Side-chain substitutions in a nanobody designed against the flagellar protein FliT

Target, FliT from Betaproteobacteria: MAASDFEAYSALSVCVTKMLSAAQAQDWDNMLLQAQLFAELSANLPMIQWGALTGLEQQQLAELLQKCNQDVEELEQKAVTQRGELATLLQNMHNTGKLQRAYDV

Starting nanobody (VHH): DVQLVESGGGLVQAGGSLRLSCAASGFTFSNDYIYWGRQAPGKGREWVSGIIEDGGGPAYASSVKGRFTISRDNAKNTLYLQMNNLKPEDTALYYCAKPGQYVFFRGYWGQGTQVTVSS

Co-folded model of the target and the binder:
């Protein structure tokens, strides 16, 4: 895996971590700022070529992605209980993923 | 929708073997990276082994390399994990997972099948 590809995915993970921290602190302005950065970074994300990864690289990336998915689920739960408009934003992130999965199958 | 259903877990003595299955529906394996993960009590989730759509170059965590073998049967839409020479530290809930092609799609993972290795 090229170092720049892992750095791109790591940067998105940092955004999600910051979104969750901001949501926990009820700092909704910062949460929205991080969500905008997330959208910008995700638009230029390289596709993962798993077959080109070593076992260590596969492990690192799979665990990173799973952690990010867990954090997004926690964000969605907080948004539903506290701010409905943010739940819509997070749901749109997942709906983009569903469309891409349908295309990839 | 995507569903992943694991089976084959159970109680086994150290040194024993088990074969886990993951039945997939809602997509075909032909274009997907699929992996096995596990979660021991009180610990985080750990990637165990992954395999790409053409069956080439399976990959393993160092803790299981040489003991576990991942395989797939695309005609049955099923992923397998053959676990040999099991150790008590292999005790965990084992699940299969499909990450999306784009990072923050909600990944799919099954509910898991329990493997308990007694000493």
């Amino acid at each position: 895996m090229a170092a720049s590809d892992f750095e791109a995915y790591s940067a998105l993970s940092v955004c999600v971590t910051k979104m969750l921290s901001a949501a926990q602190a009820q700092d909704w302005d910062n949460m929205l700022l991080q969500a905008q950065l997330f959208a910008e970074l995700s638009a230029n994300l390289p596709m993962i070529q798993w077959g080109a990864l070593t076992g260590l690289e596969q492990q690192q990336l799979a665990e990173l992605l799973q952690k990010c998915n867990q954090d997004v689920e926690e964000l969605e739960q907080k948004a539903v209980t506290q701010r409905g408009e943010l739940a819509t934003l997070l749901q749109n992130m997942h709906n983009t993923g569903k469309l891409q999965r349908a295309y990839d199958v | 929708d995507v569903q992943l259903v694991e089976s084959g877990g159970g109680l086994v003595q150290a040194g024993g073997s088990l074969r886990l299955s993951c039945a997939a529906s809602g997509f075909t394996f032909s274009n997907d990276y699929i992996y096995w993960g596990r979660q021991a009590p009180g610990k985080g989730r750990e990637w165990v082994s992954g395999i790409i759509e053409d069956g080439g170059g399976p990959a393993y965590a160092s803790s299981v390399k040489g003991r576990f073998t991942i395989s797939r049967d695309n005609a049955k839409n099923t992923l397998y994990l053959q676990m040999n020479n099991l150790k008590p530290e292999d005790t965990a809930l084992y699940y299969c997972a499909k990450p999306g092609q784009y990072v923050f799609f909600r990944g799919y993972w099954g509910q898991g099948t329990q493997v308990t290795v007694s000493s």

The site is largely helical. The binder's CDR1, CDR2 and framework cover the target from Trp50 to Asn69, while CDR3 also reaches target Leu12, Phe38 and Met47. All structures and binding outcomes here are predictions, untested by experiment. Numbering is sequential along each chain and follows no antibody scheme. Substitutions are always in the binder and are made on the template, the best design so far.

The first design combines p.Gln101Pro and p.Phe105Trp in CDR3. Gln101 only grazes the target, while Phe105 packs against target Arg101 and hydrogen-bonds through its backbone to target Asn69. The variant is predicted to be an improved binder and becomes the template. Pro101 meets target Met47 and forms a backbone hydrogen bond with target Ile48, whereas Trp105 makes little contact. Proline may stiffen the loop usefully, but the two effects cannot be separated.

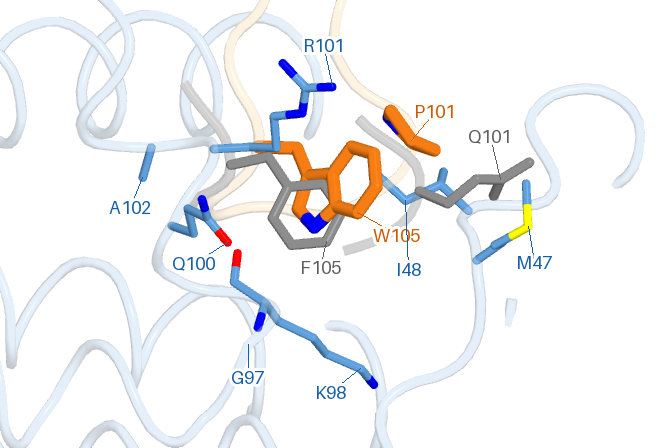
Substitutions p.Phe105Trp and p.Gln101Pro, with old side chains gray, new ones orange and target residues, including Met47, Ile48 and Arg101, blue. In every panel, a dashed line is a polar contact in that particular model; the text goes by what most predictions agree on, which may be fewer bonds.

Substitution p.Pro99Ile replaces a CDR3 proline resting on target Trp50. The interface is predicted to bind far worse, and no reliable pose emerges. This version of the loop may depend on proline's restricted backbone.

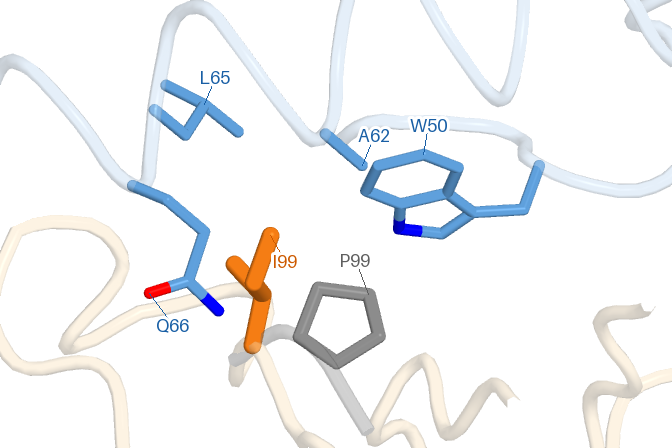
Substitution p.Pro99Ile beside target Trp50, Ala62 and Leu65.

The next design carries p.Tyr33Arg, p.Pro101Leu, p.Tyr102Trp and p.Val103Thr. Tyr33 in CDR1 contacts target Trp50 and Gln58, Pro101 and Tyr102 lie along target Pro46 to Ile48, and Val103 touches target Tyr9, Leu12 and Leu65. The modelled binder greatly underperforms the template and cannot be placed with confidence. Several hydrophobic contacts are altered at once, so the cause is unresolved.

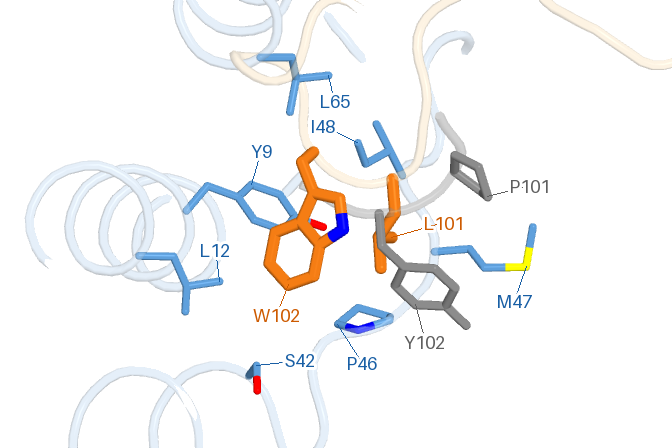
Substitutions p.Tyr102Trp and p.Pro101Leu, overlaid on the template pose, near target Pro46, Met47 and Ile48.

Substitution p.Tyr102Asn exchanges a ring lying against target Pro46 and Met47 for a small amide. The variant is predicted to be a compromised binder. Asn102 makes no lasting contact, suggesting that in this pose it is too short to replace the ring's packing.

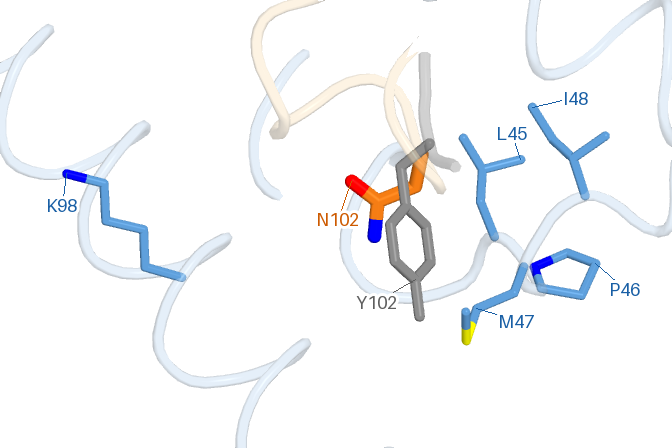
Substitution p.Tyr102Asn beside target Pro46 and Met47.

Another design joins p.Pro99Ile, p.Val103Arg, p.Phe104Ser and p.Trp105Phe. Pro99 touches target Trp50, Val103 and Phe104 cover the patch around target Leu12, and Trp105 brushes target Asn69. The interface is predicted to bind worse. In a shifted pose, Ile99 adds target Ala62 and Leu65, Arg103 moves to target Met47, and Phe105 takes over target Leu12 and Phe38 as Ser104 disengages. The polar replacements probably suit this nonpolar patch poorly.

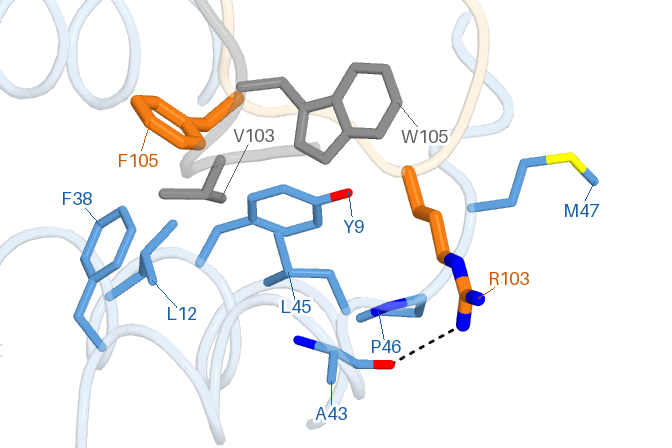
Substitutions p.Trp105Phe and p.Val103Arg near target Leu12, Phe38 and Met47, with the template overlaid on the new pose.

Substitution p.Gly107Tyr adds a side chain where the CDR3 backbone hydrogen-bonds to target Asn69. The modelled binder falls far below the template. Tyr107 reaches target Leu65, but the binder shifts and loses its bonds to target Asn69 and Ile48. The ring is probably too bulky here.

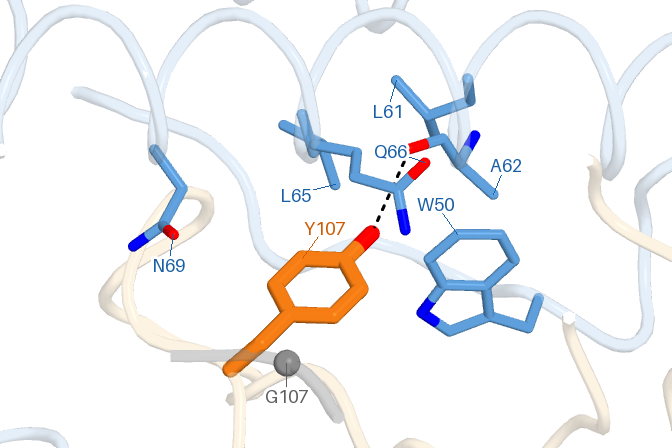
Substitution p.Gly107Tyr beside target Leu65 and Asn69.

Substitutions p.Tyr35Leu in CDR1 and p.Ala59Tyr in CDR2 come together. Tyr35 rests on target Ala62, and Ala59 skims target Gly55 and Gln58. The variant is predicted to be a severely compromised binder. Tyr59 now packs against Gly55 and Gln58, but framework Trp47 loses both as the pose moves, and Leu35 hardly reaches the target. The new ring may compete with Trp47 for the same surface.

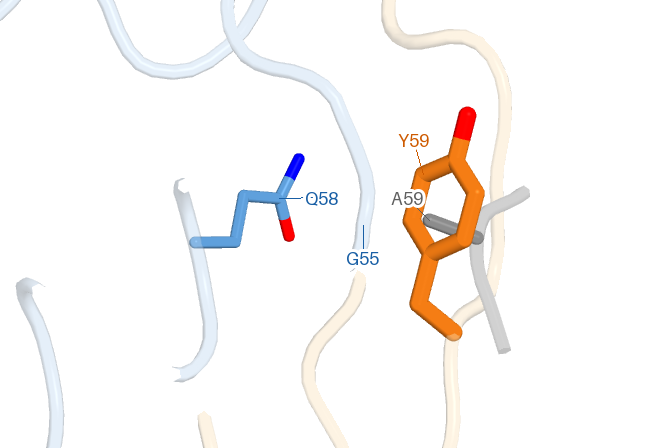
Substitution p.Ala59Tyr beside target Gly55 and Gln58.

Substitution p.Tyr33Met changes a residue that packs against target Trp50 and Gln58 and hydrogen-bonds to the latter. Predicted binding is far worse, with no dependable pose. Methionine is hydrophobic but lacks the flat ring and hydroxyl that this position seems to need.

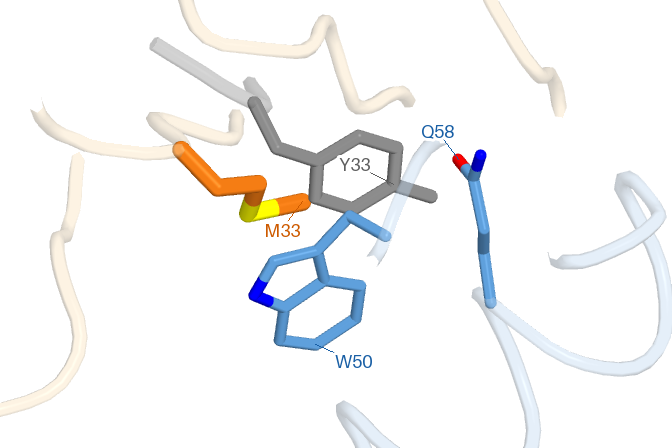
Substitution p.Tyr33Met beside target Trp50 and Gln58.

The next design combines p.Tyr102Asn, p.Val103Pro, p.Phe104Pro and p.Gly107Val. Tyr102 lies on target Pro46 and Met47, Val103 and Phe104 surround target Leu12, and Gly107 bonds to target Asn69. The modelled binder outperforms the template and replaces it. The pose shifts: Asn102 forms a backbone hydrogen bond with target Gly97, Pro103 makes only glancing contact, Pro104 meets target Tyr9 and Leu45, and Val107 meets target Leu65 and Asn69. Binder Trp105 now sits against target Leu12 and Phe38. The prolines may set a loop shape that presents these nonpolar side chains well, though no single substitution can be credited.

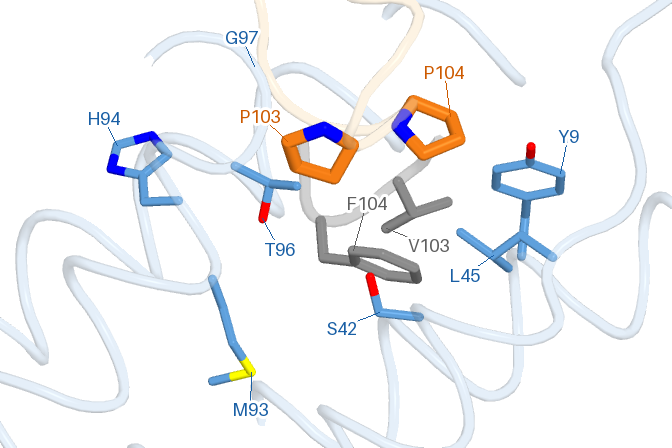
Substitutions p.Val103Pro and p.Phe104Pro near target Tyr9, Ser42 and Leu45, with the preceding template overlaid on the new pose.

On this template, p.Pro99Ile is paired with p.Asn102Arg. Pro99 still touches target Trp50, and Asn102 contacts target Thr96 and Gly97. The interface is predicted to bind far worse. Ile99 gains target Ala62 and Leu65, but Arg102 finds no stable partner, and a shift separates binder Trp47 from target Glu63. The long, charged arginine may unsettle the loop.

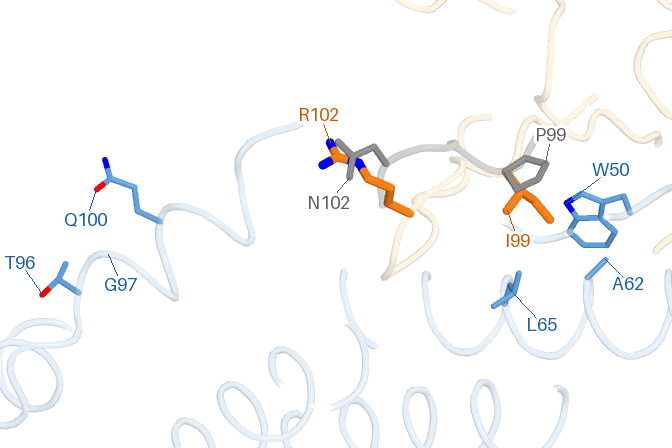
Substitutions p.Pro99Ile and p.Asn102Arg near target Trp50, Thr96 and Gly97.

Another design carries p.Ile52Gly and p.Trp105Phe. Ile52 in CDR2 covers target Trp50 and Gly51, while Trp105 spans the patch around target Leu12 and Phe38 and hydrogen-bonds to target Ser42. The modelled binder greatly underperforms the template. In a shifted pose, Gly52 loses contact and Phe105 leaves Phe38 and Ser42 for target Tyr9, Leu45 and Leu65. Both the lost CDR2 packing and the missing indole hydrogen bond could contribute.

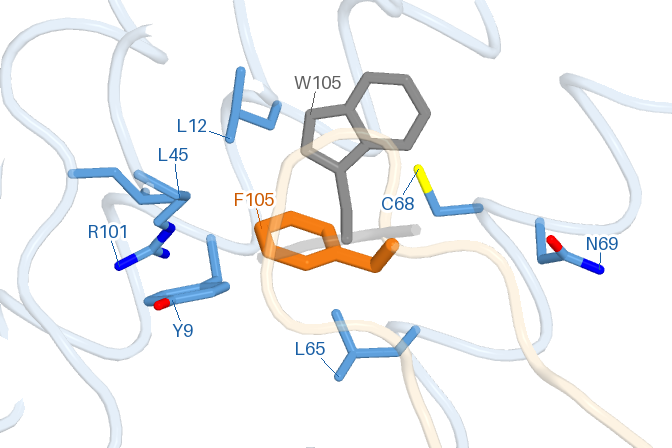
Substitution p.Trp105Phe among target Tyr9, Leu12, Leu45 and Leu65.

Substitution p.Pro99Ile is next made alone, again replacing the proline against target Trp50. The variant is predicted to be an improved binder and becomes the template. Ile99 keeps Trp50 and extends to target Ala62 and Leu65, a nonpolar surface suited to its branched side chain, while binder Trp105 gains a backbone bond to target Asn69. The same substitution was strongly disfavored earlier, so its value apparently depends on the remodelled CDR3. The result also points to Arg102 as the liability when the two were paired.

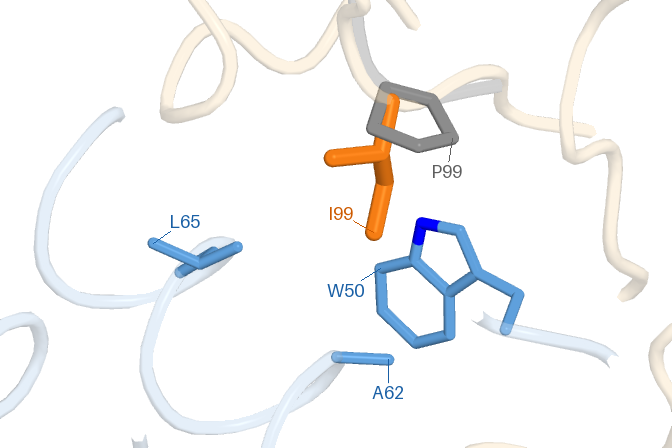
Substitution p.Pro99Ile among target Trp50, Ala62 and Leu65.

Substitutions p.Gly50Leu and p.Gly55Trp replace CDR2 glycines that lightly touch target Gln58 and Gly51, respectively. The interface is predicted to bind far worse, and the pose is uncertain. Large side chains may not fit here, or the loop may need glycine's flexibility.

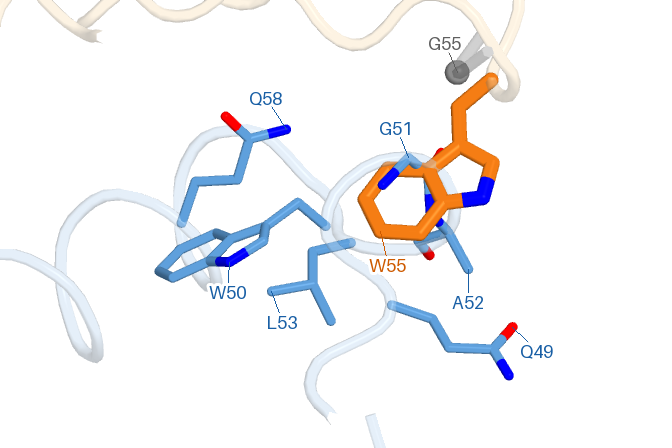
Substitution p.Gly55Trp, overlaid on the template pose, near target Trp50, Gly51 and Ala52.

The next design joins p.Ile52Asn, p.Pro101Gln, p.Pro104Asn and p.Arg106Leu. Ile52 touches target Trp50, Pro101 now has no regular partner, Pro104 rests on target Tyr9 and Leu45, and Arg106 hydrogen-bonds to target Asn69. The modelled binder falls far short of the template. Asn104 hydrogen-bonds to target Tyr9 and Pro46, and Leu106 meets target Lys98, but Asn52 and Gln101 scarcely engage. The new polar bonds probably do not repay the lost packing and rigidity.

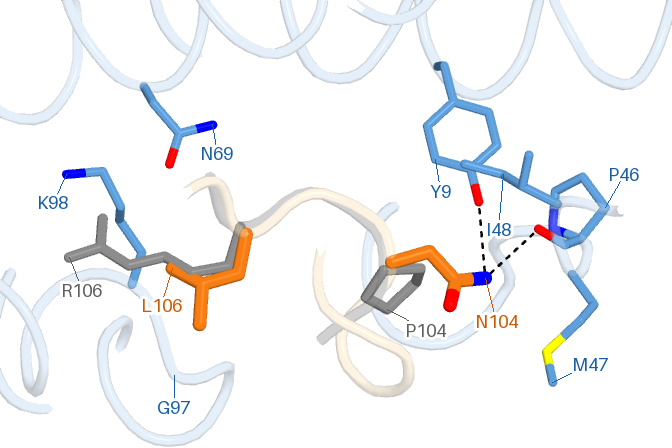
Substitutions p.Pro104Asn and p.Arg106Leu near target Tyr9, Pro46 and Lys98, with the template overlaid on the new pose.

Substitutions p.Pro104Glu and p.Trp105Leu alter neighbors that together cover target Tyr9, Leu12, Phe38 and Leu45. The variant is predicted to be a much poorer binder. Glu104 holds no contact, and Leu105 stays on the patch but misses target Phe38 and Ser42. A charge beside nonpolar surface and a smaller side chain at 105 are both plausible costs.

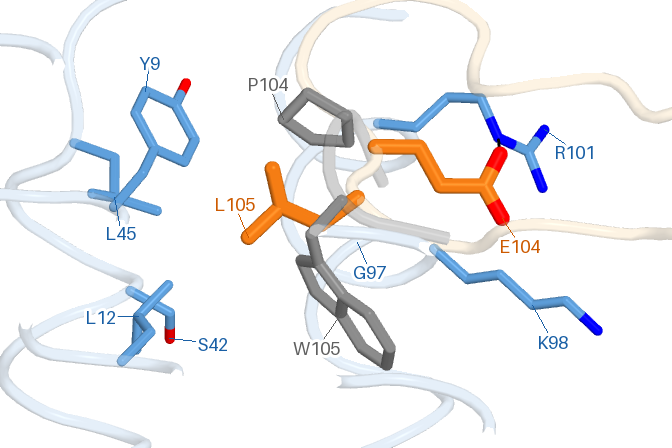
Substitutions p.Trp105Leu and p.Pro104Glu near target Tyr9, Leu12 and Leu45, with the template overlaid on the new pose.

Substitution p.Trp105Tyr changes only the residue that lies against target Leu12, Phe38 and Leu45 and bonds to target Ser42. The interface is predicted to bind worse. Tyr105 keeps the backbone bond to target Asn69 but turns toward target Tyr9, Ile48 and Leu65, hydrogen-bonding to the Ile48 backbone. The larger indole seems better shaped to combine hydrophobic packing with the Ser42 bond.

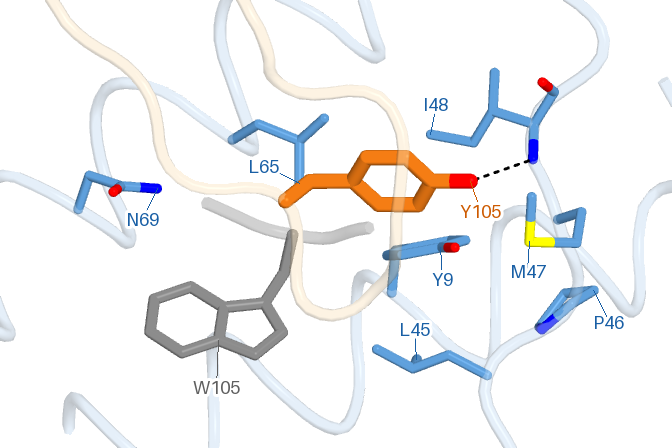
Substitution p.Trp105Tyr among target Tyr9, Ile48 and Leu65.

Another design combines p.Tyr33Arg, p.Ile52Leu, p.Pro104Ala and p.Arg106Ala. Tyr33 and Ile52 share target Trp50, Pro104 touches target Tyr9 and Leu45, and Arg106 bonds to target Asn69. The modelled binder greatly underperforms the template and has no trustworthy pose. Losing Tyr33 may be enough, given the methionine result, but it is not isolated here.

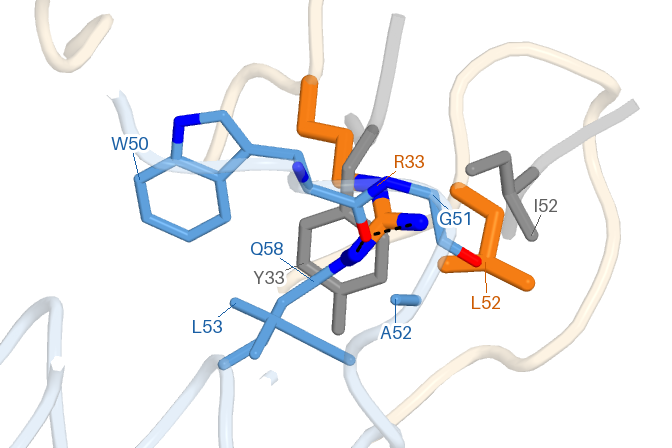
Substitutions p.Tyr33Arg and p.Ile52Leu near target Trp50, Gly51 and Gln58.

Substitutions p.Tyr35Arg, p.Ala59Leu, p.Pro104Ala and p.Arg106Glu are made together. Tyr35 rests on target Ala62 and bonds to target Gln66, Ala59 skims target Gly55 and Gln58, and Pro104 and Arg106 have the contacts just described. The variant is predicted to be a severely compromised binder. Without a reliable pose, contacts cannot explain the result.

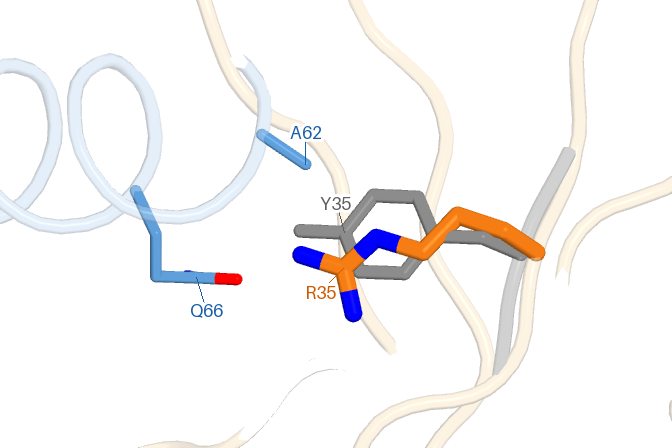
Substitution p.Tyr35Arg, overlaid on the template pose, beside target Ala62 and Gln66.

The best design overall carries p.Pro99Ile, p.Gln101Pro, p.Tyr102Asn, p.Val103Pro, p.Phe104Pro, p.Phe105Trp and p.Gly107Val, all in CDR3. Its interface is modelled with confidence and is predicted to be far better than the starting one.

Best design: DVQLVESGGGLVQAGGSLRLSCAASGFTFSNDYIYWGRQAPGKGREWVSGIIEDGGGPAYASSVKGRFTISRDNAKNTLYLQMNNLKPEDTALYYCAKIGPNPPWRVYWGQGTQVTVSS

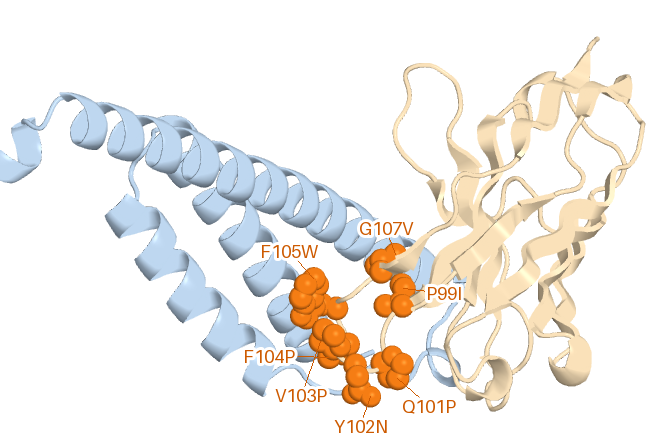
The whole complex, with the target pale blue, the binder pale orange and side chains that differ from the start as orange spheres.

Against FliT, the predictions favor a binder that keeps Tyr33, with its ring and hydroxyl, at target Trp50 and Gln58, aliphatic Ile52 alongside it, and Tyr35 at target Ala62 and Gln66. Framework Arg45, Trp47, Tyr95 and Trp109 line the target helix from Gly55 to Gln70, although no design varies them. In CDR3, the favored arrangement places Pro104 on target Tyr9 and Leu45, tryptophan at 105 against target Leu12, Phe38 and Ser42, and branched nonpolar residues at 99 and 107 around target Leu65. Binder residues 105 to 107 supply hydrogen bonds to target Asn69. These preferences are linked, since Ile99 helps only in the proline-rich loop.

The predictions disfavor replacing binder Tyr33, tyrosine at 105 or 107, and arginine at 102. Combined substitutions also argue, less directly, against added bulk at binder positions 50, 55 and 59 and against polar or charged residues at 104. New contacts tend not to help when they pull binder Trp47 away from the target helix.